# Side-chain requirements of a minibinder against adenylate kinase

A surface that mixes hydrocarbon with polar groups poses a double problem: a binder must cover the nonpolar parts while compensating the polar ones for the water they lose. This site on adenylate kinase from Erysipelotrichaceae is such a surface, with leucines and a proline lying among amides, carboxylates and a histidine. Variants of a 66-residue helical minibinder were compared there, each made from the incumbent, the best design so far, and judged against it. All structures and binding outcomes were computational predictions, and none was measured in an experiment.

Target sequence: MIIFITGPTHTGKTKLAQKLLERLHIPYLSIDHLKMGLIRTRTIPFSVEDDENLTACLWPIVREIAKTALENDQDLIIEGCYFPCTWRNDFTPDEQKTIRMLAIALDPAYIDMHFDAIVRHANDIETRLDDSGLTKTALMRENAAFIQRFQEAGETVHVIRDDYEAQTRDLVNRLNRKDGA

Starting binder: SKAARDEVKKLREMAKGLKPEHAAAANSKLDKTESKIGKDSLARIMFNLMLILMLIESFLQRQANQ

Predicted complex (target, then binder):
Amino acid sequence: MIIFITGPTHTGKTKLAQKLLERLHIPYLSIDHLKMGLIRTRTIPFSVEDDENLTACLWPIVREIAKTALENDQDLIIEGCYFPCTWRNDFTPDEQKTIRMLAIALDPAYIDMHFDAIVRHANDIETRLDDSGLTKTALMRENAAFIQRFQEAGETVHVIRDDYEAQTRDLVNRLNRKDGA
Amino acid sequence: SKAARDEVKKLREMAKGLKPEHAAAANSKLDKTESKIGKDSLARIMFNLMLILMLIESFLQRQANQ
């Protein structure tokens, strides 16, 4: 089983990946580690702000890692910001049966109410999170745009509206119930 | 297959530092991968061992933070 976790920054993707690792004993790969490796080795010429170019170069690598895990009958979680909303086009129907997409976002109203807690919570598990220059308005806009883009592509987006821990617990529990197939 | 068997030994030694339930999960995955040595390509075996390493390291990191 392959699990993709995607969403805007500060949505707790790495924390969710850690929860799934602890529940299901499935390893996770952070795309941010792959990104920094490629940038720091000058394998790609992009800066950390070139999101469109980063997605275009990172997604093919992530896709092929996922296909290799499928071919090897291995379980893997891959988390990051660099999943195209059209990701299904790169997999056969049979491959898609073994892939779960968890697209998570924060409701703009939730961000407006809880911004300081969101920033604090994201930093509890990630030691390299860059939140310099992050504003409440920018985070709200990023999440709204993500929700619209993924929903228009036909993907379910798990929108955090009031209780982050309860909603993420429900996501983990739903995945665990499908292990009986 | 010597490189793969040496890596399995290394990972089993690392797994001794885990809580019992995590060590059991890691060793179960190691048993499955070890059974395929000489049957699957070296590249496939080493990919699977890399995933098991990532799992063990994540378990160890969690234990250090508790």

At the outset, binder helix 3 ran from target residues Thr68, Ala69 and Asn72, across the strand residues Leu76 and Leu29, to Leu21 and Glu22. Binder helix 2 met the target's loops at His25 and Asp73. All mutations below were in the binder.

1. The first round tested His22Ser/Phe59Val. His22, on helix 2, grazed target His25, while Phe59, on helix 3, lay against target Leu21 and His25. The pair was expected to reduce affinity and was set aside. The variant could not be placed reliably on the target, so there were no new contacts to interpret, although removing both rings near His25 was a plausible cause.

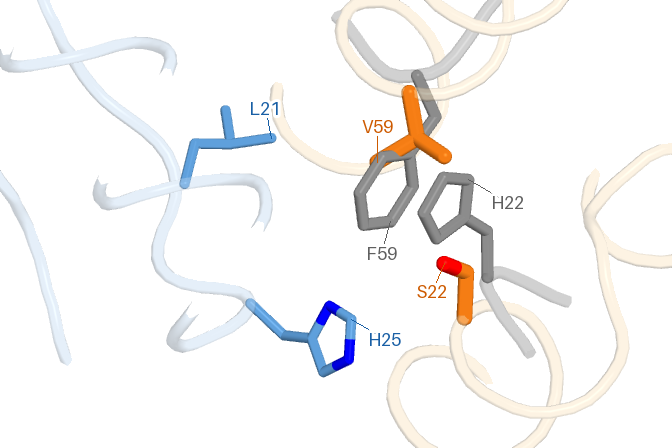
Phe59Val and His22Ser beside target Leu21 and His25, with old side chains in gray, new ones in orange and target residues in blue. Dashes in these pictures mark polar contacts in a single prediction; the text goes by what most predictions agree on, which may be fewer bonds.

2. Arg44Asn/Met54Ile altered helix 3 where Arg44 rested on target Asn72 and Met54 on target Leu29. Predicted affinity fell, and the starting design remained the incumbent. Again no dependable binding geometry emerged. Both replacements had less reach, but their effects could not be separated.

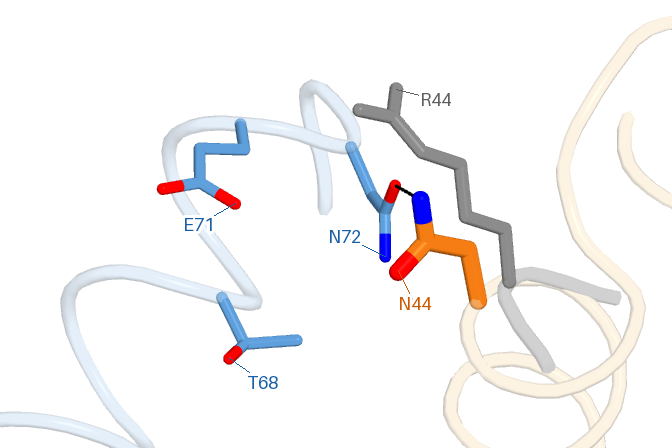
Arg44Asn with target Thr68, Glu71 and Asn72.

3. Phe59Val/Arg62Ala removed the ring over target Leu21 and His25 together with a salt bridge to target Glu22. This combination was expected to enhance affinity and became the incumbent. Val59 only brushed Leu21, and Ala62 scarcely reached target Gln18 and Glu22. Elsewhere, binder His22 gained contact with Glu22 and a hydrogen bond to His25, binder Lys29 met His25, and binder Leu55 left target Pro27. Closer engagement of helix 2 may have outweighed the losses.

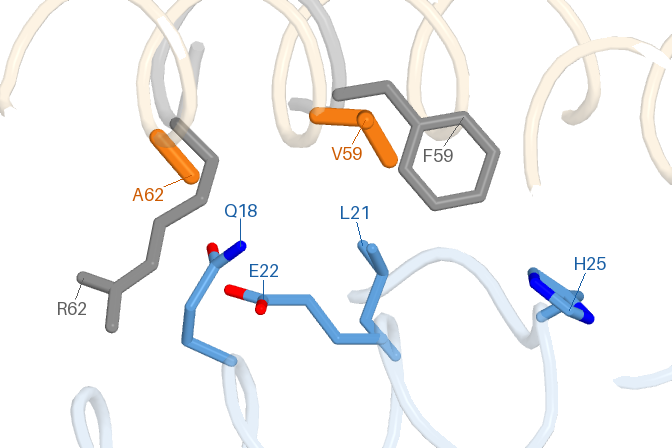
Arg62Ala and Phe59Val with target Gln18, Leu21, Glu22 and His25.

4. Ser58Gln lengthened a small helix 3 residue that touched target Leu21. An enhancement of affinity was predicted, and the mutation was carried forward. Gln58 kept that contact, lay against target Tyr28 and hydrogen-bonded to its backbone, probably because the longer side chain could reach a strand that serine could not. Binder Lys29 and Lys32 also formed salt bridges with target Asp75 and Asp73, respectively, while binder Leu55 shifted from Leu21 to target Pro27.

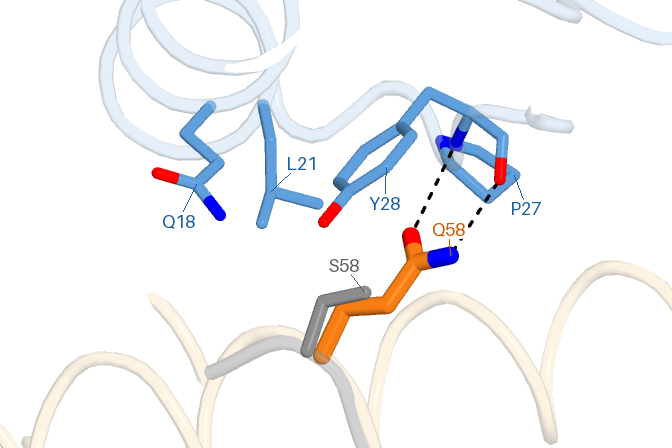
Ser58Gln with target Gln18, Leu21, Pro27 and Tyr28.

5. In Leu53Gln/Val59Phe, the outgoing leucine had no consistent partner on the target, and the valine lay against target Leu21. The variant was expected to enhance affinity and replaced the incumbent. Phe59 covered both Leu21 and target His25, although binder His22 lost its contacts, and Gln53 stayed out of the interface. Broader aromatic coverage was the likelier explanation, but a contribution from Gln53 could not be excluded.

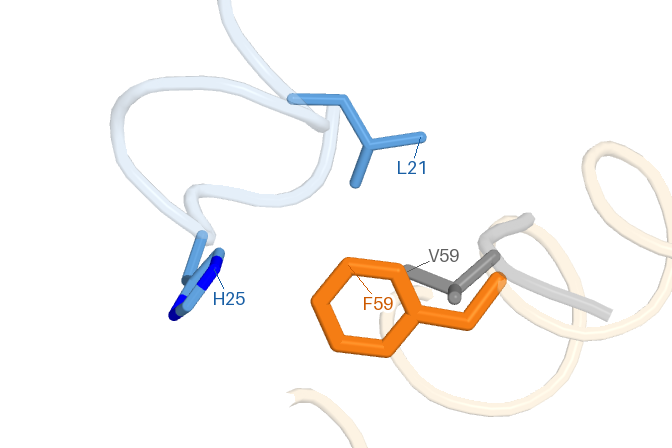
Val59Phe with target Leu21 and His25.

6. Phe59Val/Ala62His exchanged that same ring and an alanine at the fringe of target Glu22. With affinity predicted to drop, the incumbent stood. Val59 reached Leu21 but not His25 on the target, and His62 engaged Glu22 no better than alanine had. Binder His22 regained its hydrogen bond to His25, but binder Asn48 lost its own to target Asn72. The histidine at position 62 apparently offered little in return for the missing phenyl ring.

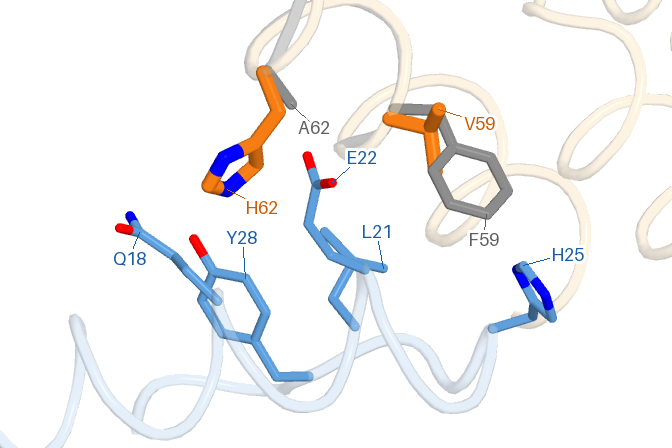
Phe59Val and Ala62His with target Gln18, Leu21, Glu22, His25 and Tyr28.

7. Arg44Lys replaced an arginine that lay along target Asn72 and hydrogen-bonded to it and to the backbone of target Glu71. Expected affinity was essentially unchanged, and arginine was retained. Lysine preserved the packing without the hydrogen bonds, suggesting that a long, positively charged side chain sufficed here.

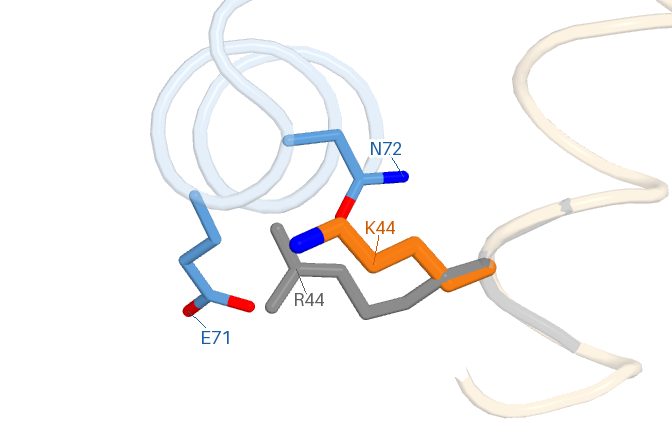
Arg44Lys with target Glu71 and Asn72.

8. Leu51Ala/Phe59Lys changed two nonpolar residues, Leu51 against target Gln74 and Leu76, and Phe59 against target Leu21 and His25. The pair was expected to reduce affinity sharply and was rejected. No trustworthy complex was obtained. Truncating the leucine and placing a charge beside Leu21 could each have disrupted hydrophobic packing.

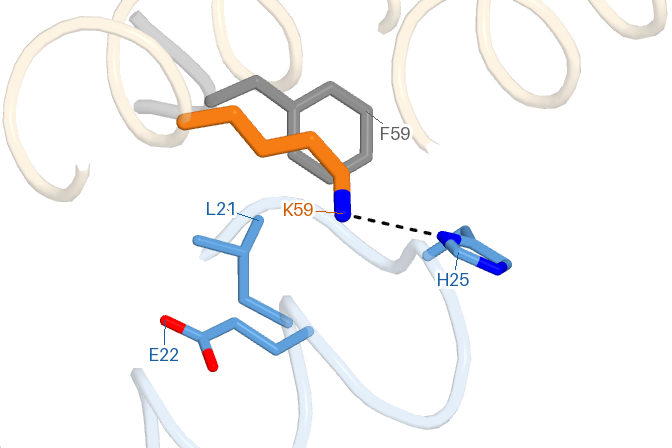
Phe59Lys with target Leu21, Glu22 and His25.

9. Asn48Leu substituted a hydrocarbon of similar size for an amide that hydrogen-bonded to target Asn72 and nestled against it and target Gln74. The predicted reduction in affinity was large, so asparagine stayed. Leu48 touched the same partners but could form no hydrogen bond. It probably shielded the target's amides from water while offering nothing to satisfy them.

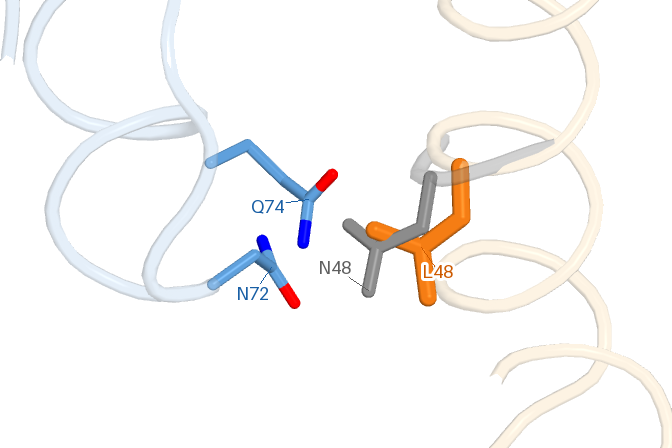
Asn48Leu with target Asn72 and Gln74.

10. On helix 2, His22Tyr/Ala25Ser altered a histidine that skimmed target His25 and an alanine that rested against it. Together they were expected to enhance affinity, and both entered the incumbent. Tyr22 packed against the target histidine, Ser25 added a hydrogen bond to it, and binder Ala62 settled onto target Glu22. An imidazole accommodates both aromatic and hydrogen-bonding partners, so either mutation or both may have helped.

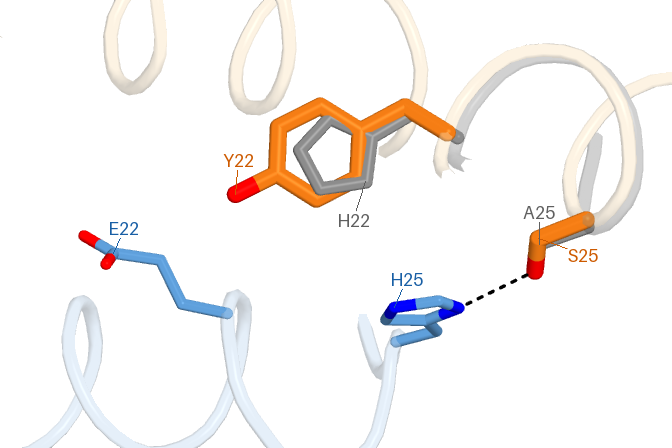
Ala25Ser and His22Tyr with target Glu22 and His25.

11. Leu51Val/Met54Val shortened two side chains in the middle of helix 3, where Leu51 met target Gln74 and Leu76 and Met54 met target Pro27 and Leu29. Lower affinity was predicted, and neither was kept. The valines retained Gln74 and Pro27 but lost both target leucines, and the hydrogen bond from binder Asn48 to target Asn72 disappeared. Valine was probably too short, and its β-branching also suits helices poorly.

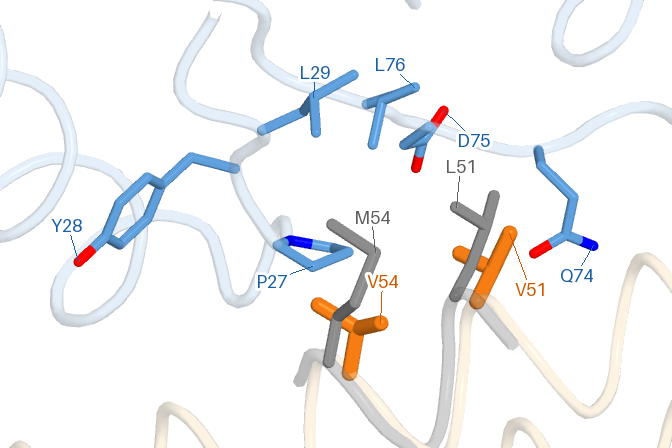
Leu51Val and Met54Val with target Pro27, Tyr28, Leu29, Gln74, Asp75 and Leu76.

12. The next round combined Phe47Leu/Asn48Asp. Phe47 covered target Thr68, Ala69 and Asn72, beside the hydrogen bond from Asn48 to Asn72. These mutations were expected to reduce affinity and were discarded. Leu47 made only glancing contacts, and Asp48 bonded to target Gln74 instead. Binder Tyr22 and Leu51 also parted from target His25 and Leu76, respectively. A smaller nonpolar surface and a carboxylate unable to donate hydrogen bonds may both have loosened the fit.

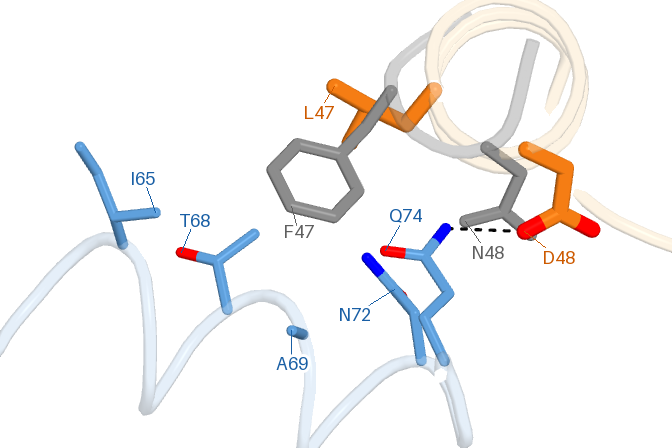
Phe47Leu and Asn48Asp with target Ile65, Thr68, Ala69, Asn72 and Gln74.

13. Tyr22Val/Leu55Tyr changed two neighbours of target His25, of which Leu55 also touched target Pro27. The incumbent held, as predicted affinity declined. Tyr55 kept the leucine's partners and hydrogen-bonded to His25, but Val22 hardly reached that histidine, and binder Glu21 and Ser25 lost their hydrogen bonds to it. The new bond, even with extra packing by binder Phe47 and Phe59, seemingly did not offset the losses on helix 2.

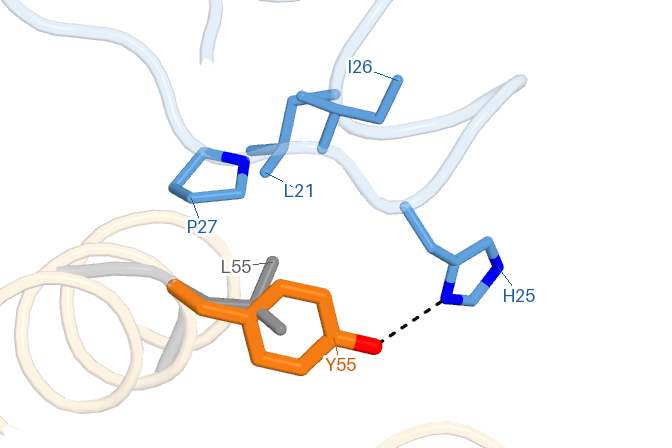
Leu55Tyr with target Leu21, His25, Ile26 and Pro27.

14. Arg44Lys was tested on the newer incumbent, whose arginine touched target Asn72 and bonded to the backbone of target Glu71. It was expected to leave affinity about the same and was not adopted. Lysine again kept only the packing, consistent with the backbone bond contributing little.

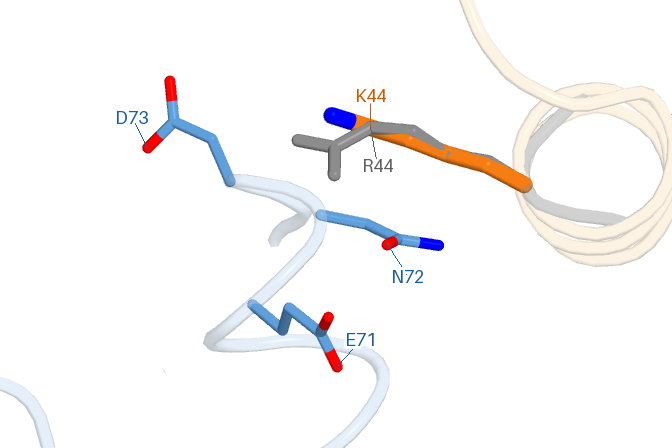
Arg44Lys with target Glu71, Asn72 and Asp73.

15. Tyr22Phe/Lys29His replaced a tyrosine lying against target His25 and a lysine in marginal contact with it. A reduction in affinity was expected, leaving the incumbent in place. Phe22 still packed against the target histidine and binder His29 remained peripheral, so the contacts did not explain the result.

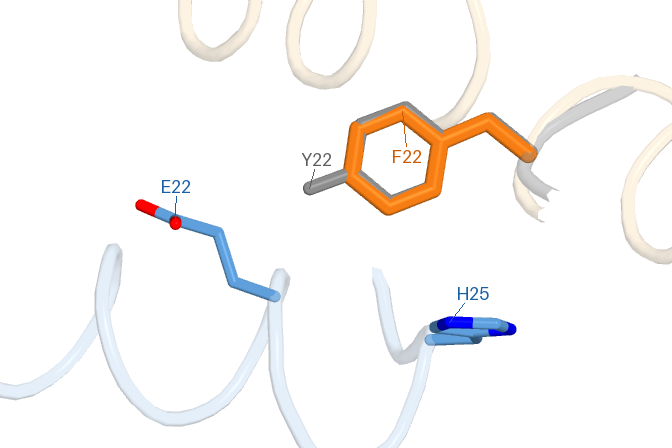
Tyr22Phe with target Glu22 and His25.

16. Glu21Asp/Leu30Ile involved a glutamate that touched and hydrogen-bonded to target His25, and a leucine with no persistent target contact. No appreciable change in affinity was predicted, and the incumbent was kept. Asp21 only grazed His25, while Ile30 likewise found no steady partner. The glutamate's hydrogen bond therefore appeared dispensable, unless isoleucine compensated indirectly.

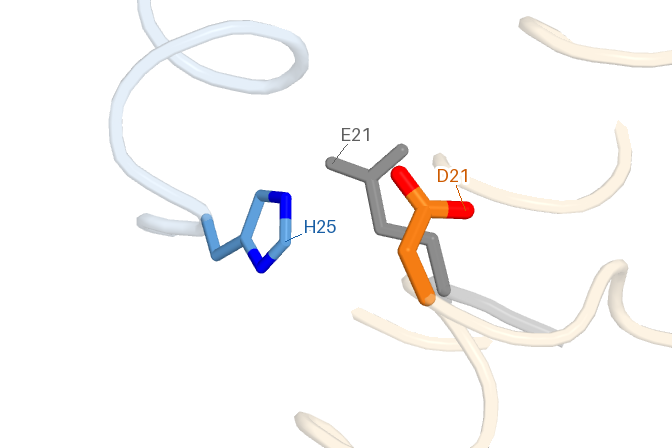
Glu21Asp with target His25.

The best design overall was that of round 10, which differed from the start by His22Tyr/Ala25Ser/Leu53Gln/Ser58Gln/Arg62Ala. Its interface was modelled with confidence, and the combined mutations were expected to enhance affinity greatly.

Final binder: SKAARDEVKKLREMAKGLKPEYAASANSKLDKTESKIGKDSLARIMFNLMLIQMLIEQFLQAQANQ

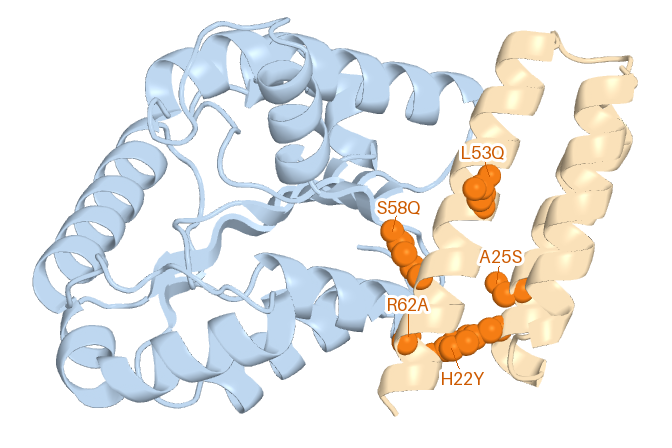
The whole final complex, with the target in pale blue, the binder in pale orange and side chains that differ from the start as orange spheres.

The predictions favored a largely nonpolar face on binder helix 3, interrupted by well-placed amides. Single mutations gave the clearest evidence, supporting Asn48 as a hydrogen-bond partner for target Asn72 and Gln58 for the backbone of target Tyr28. Paired mutations suggested a need for bulky nonpolar side chains around them: Phe47 over target Thr68 and Ala69, Leu51 reaching target Leu76, Met54 reaching target Leu29, and Phe59 over target Leu21 and His25. That histidine was best surrounded by binder Tyr22, Ser25 and Leu55. Binder position 44 accepted arginine or lysine, position 21 tolerated either acidic residue, and position 62 needed no salt bridge. The predictions argued most strongly against leucine at 48 and against alanine at 51 combined with lysine at 59, and they generally disfavored shortening the nonpolar side chains at the centre of the interface.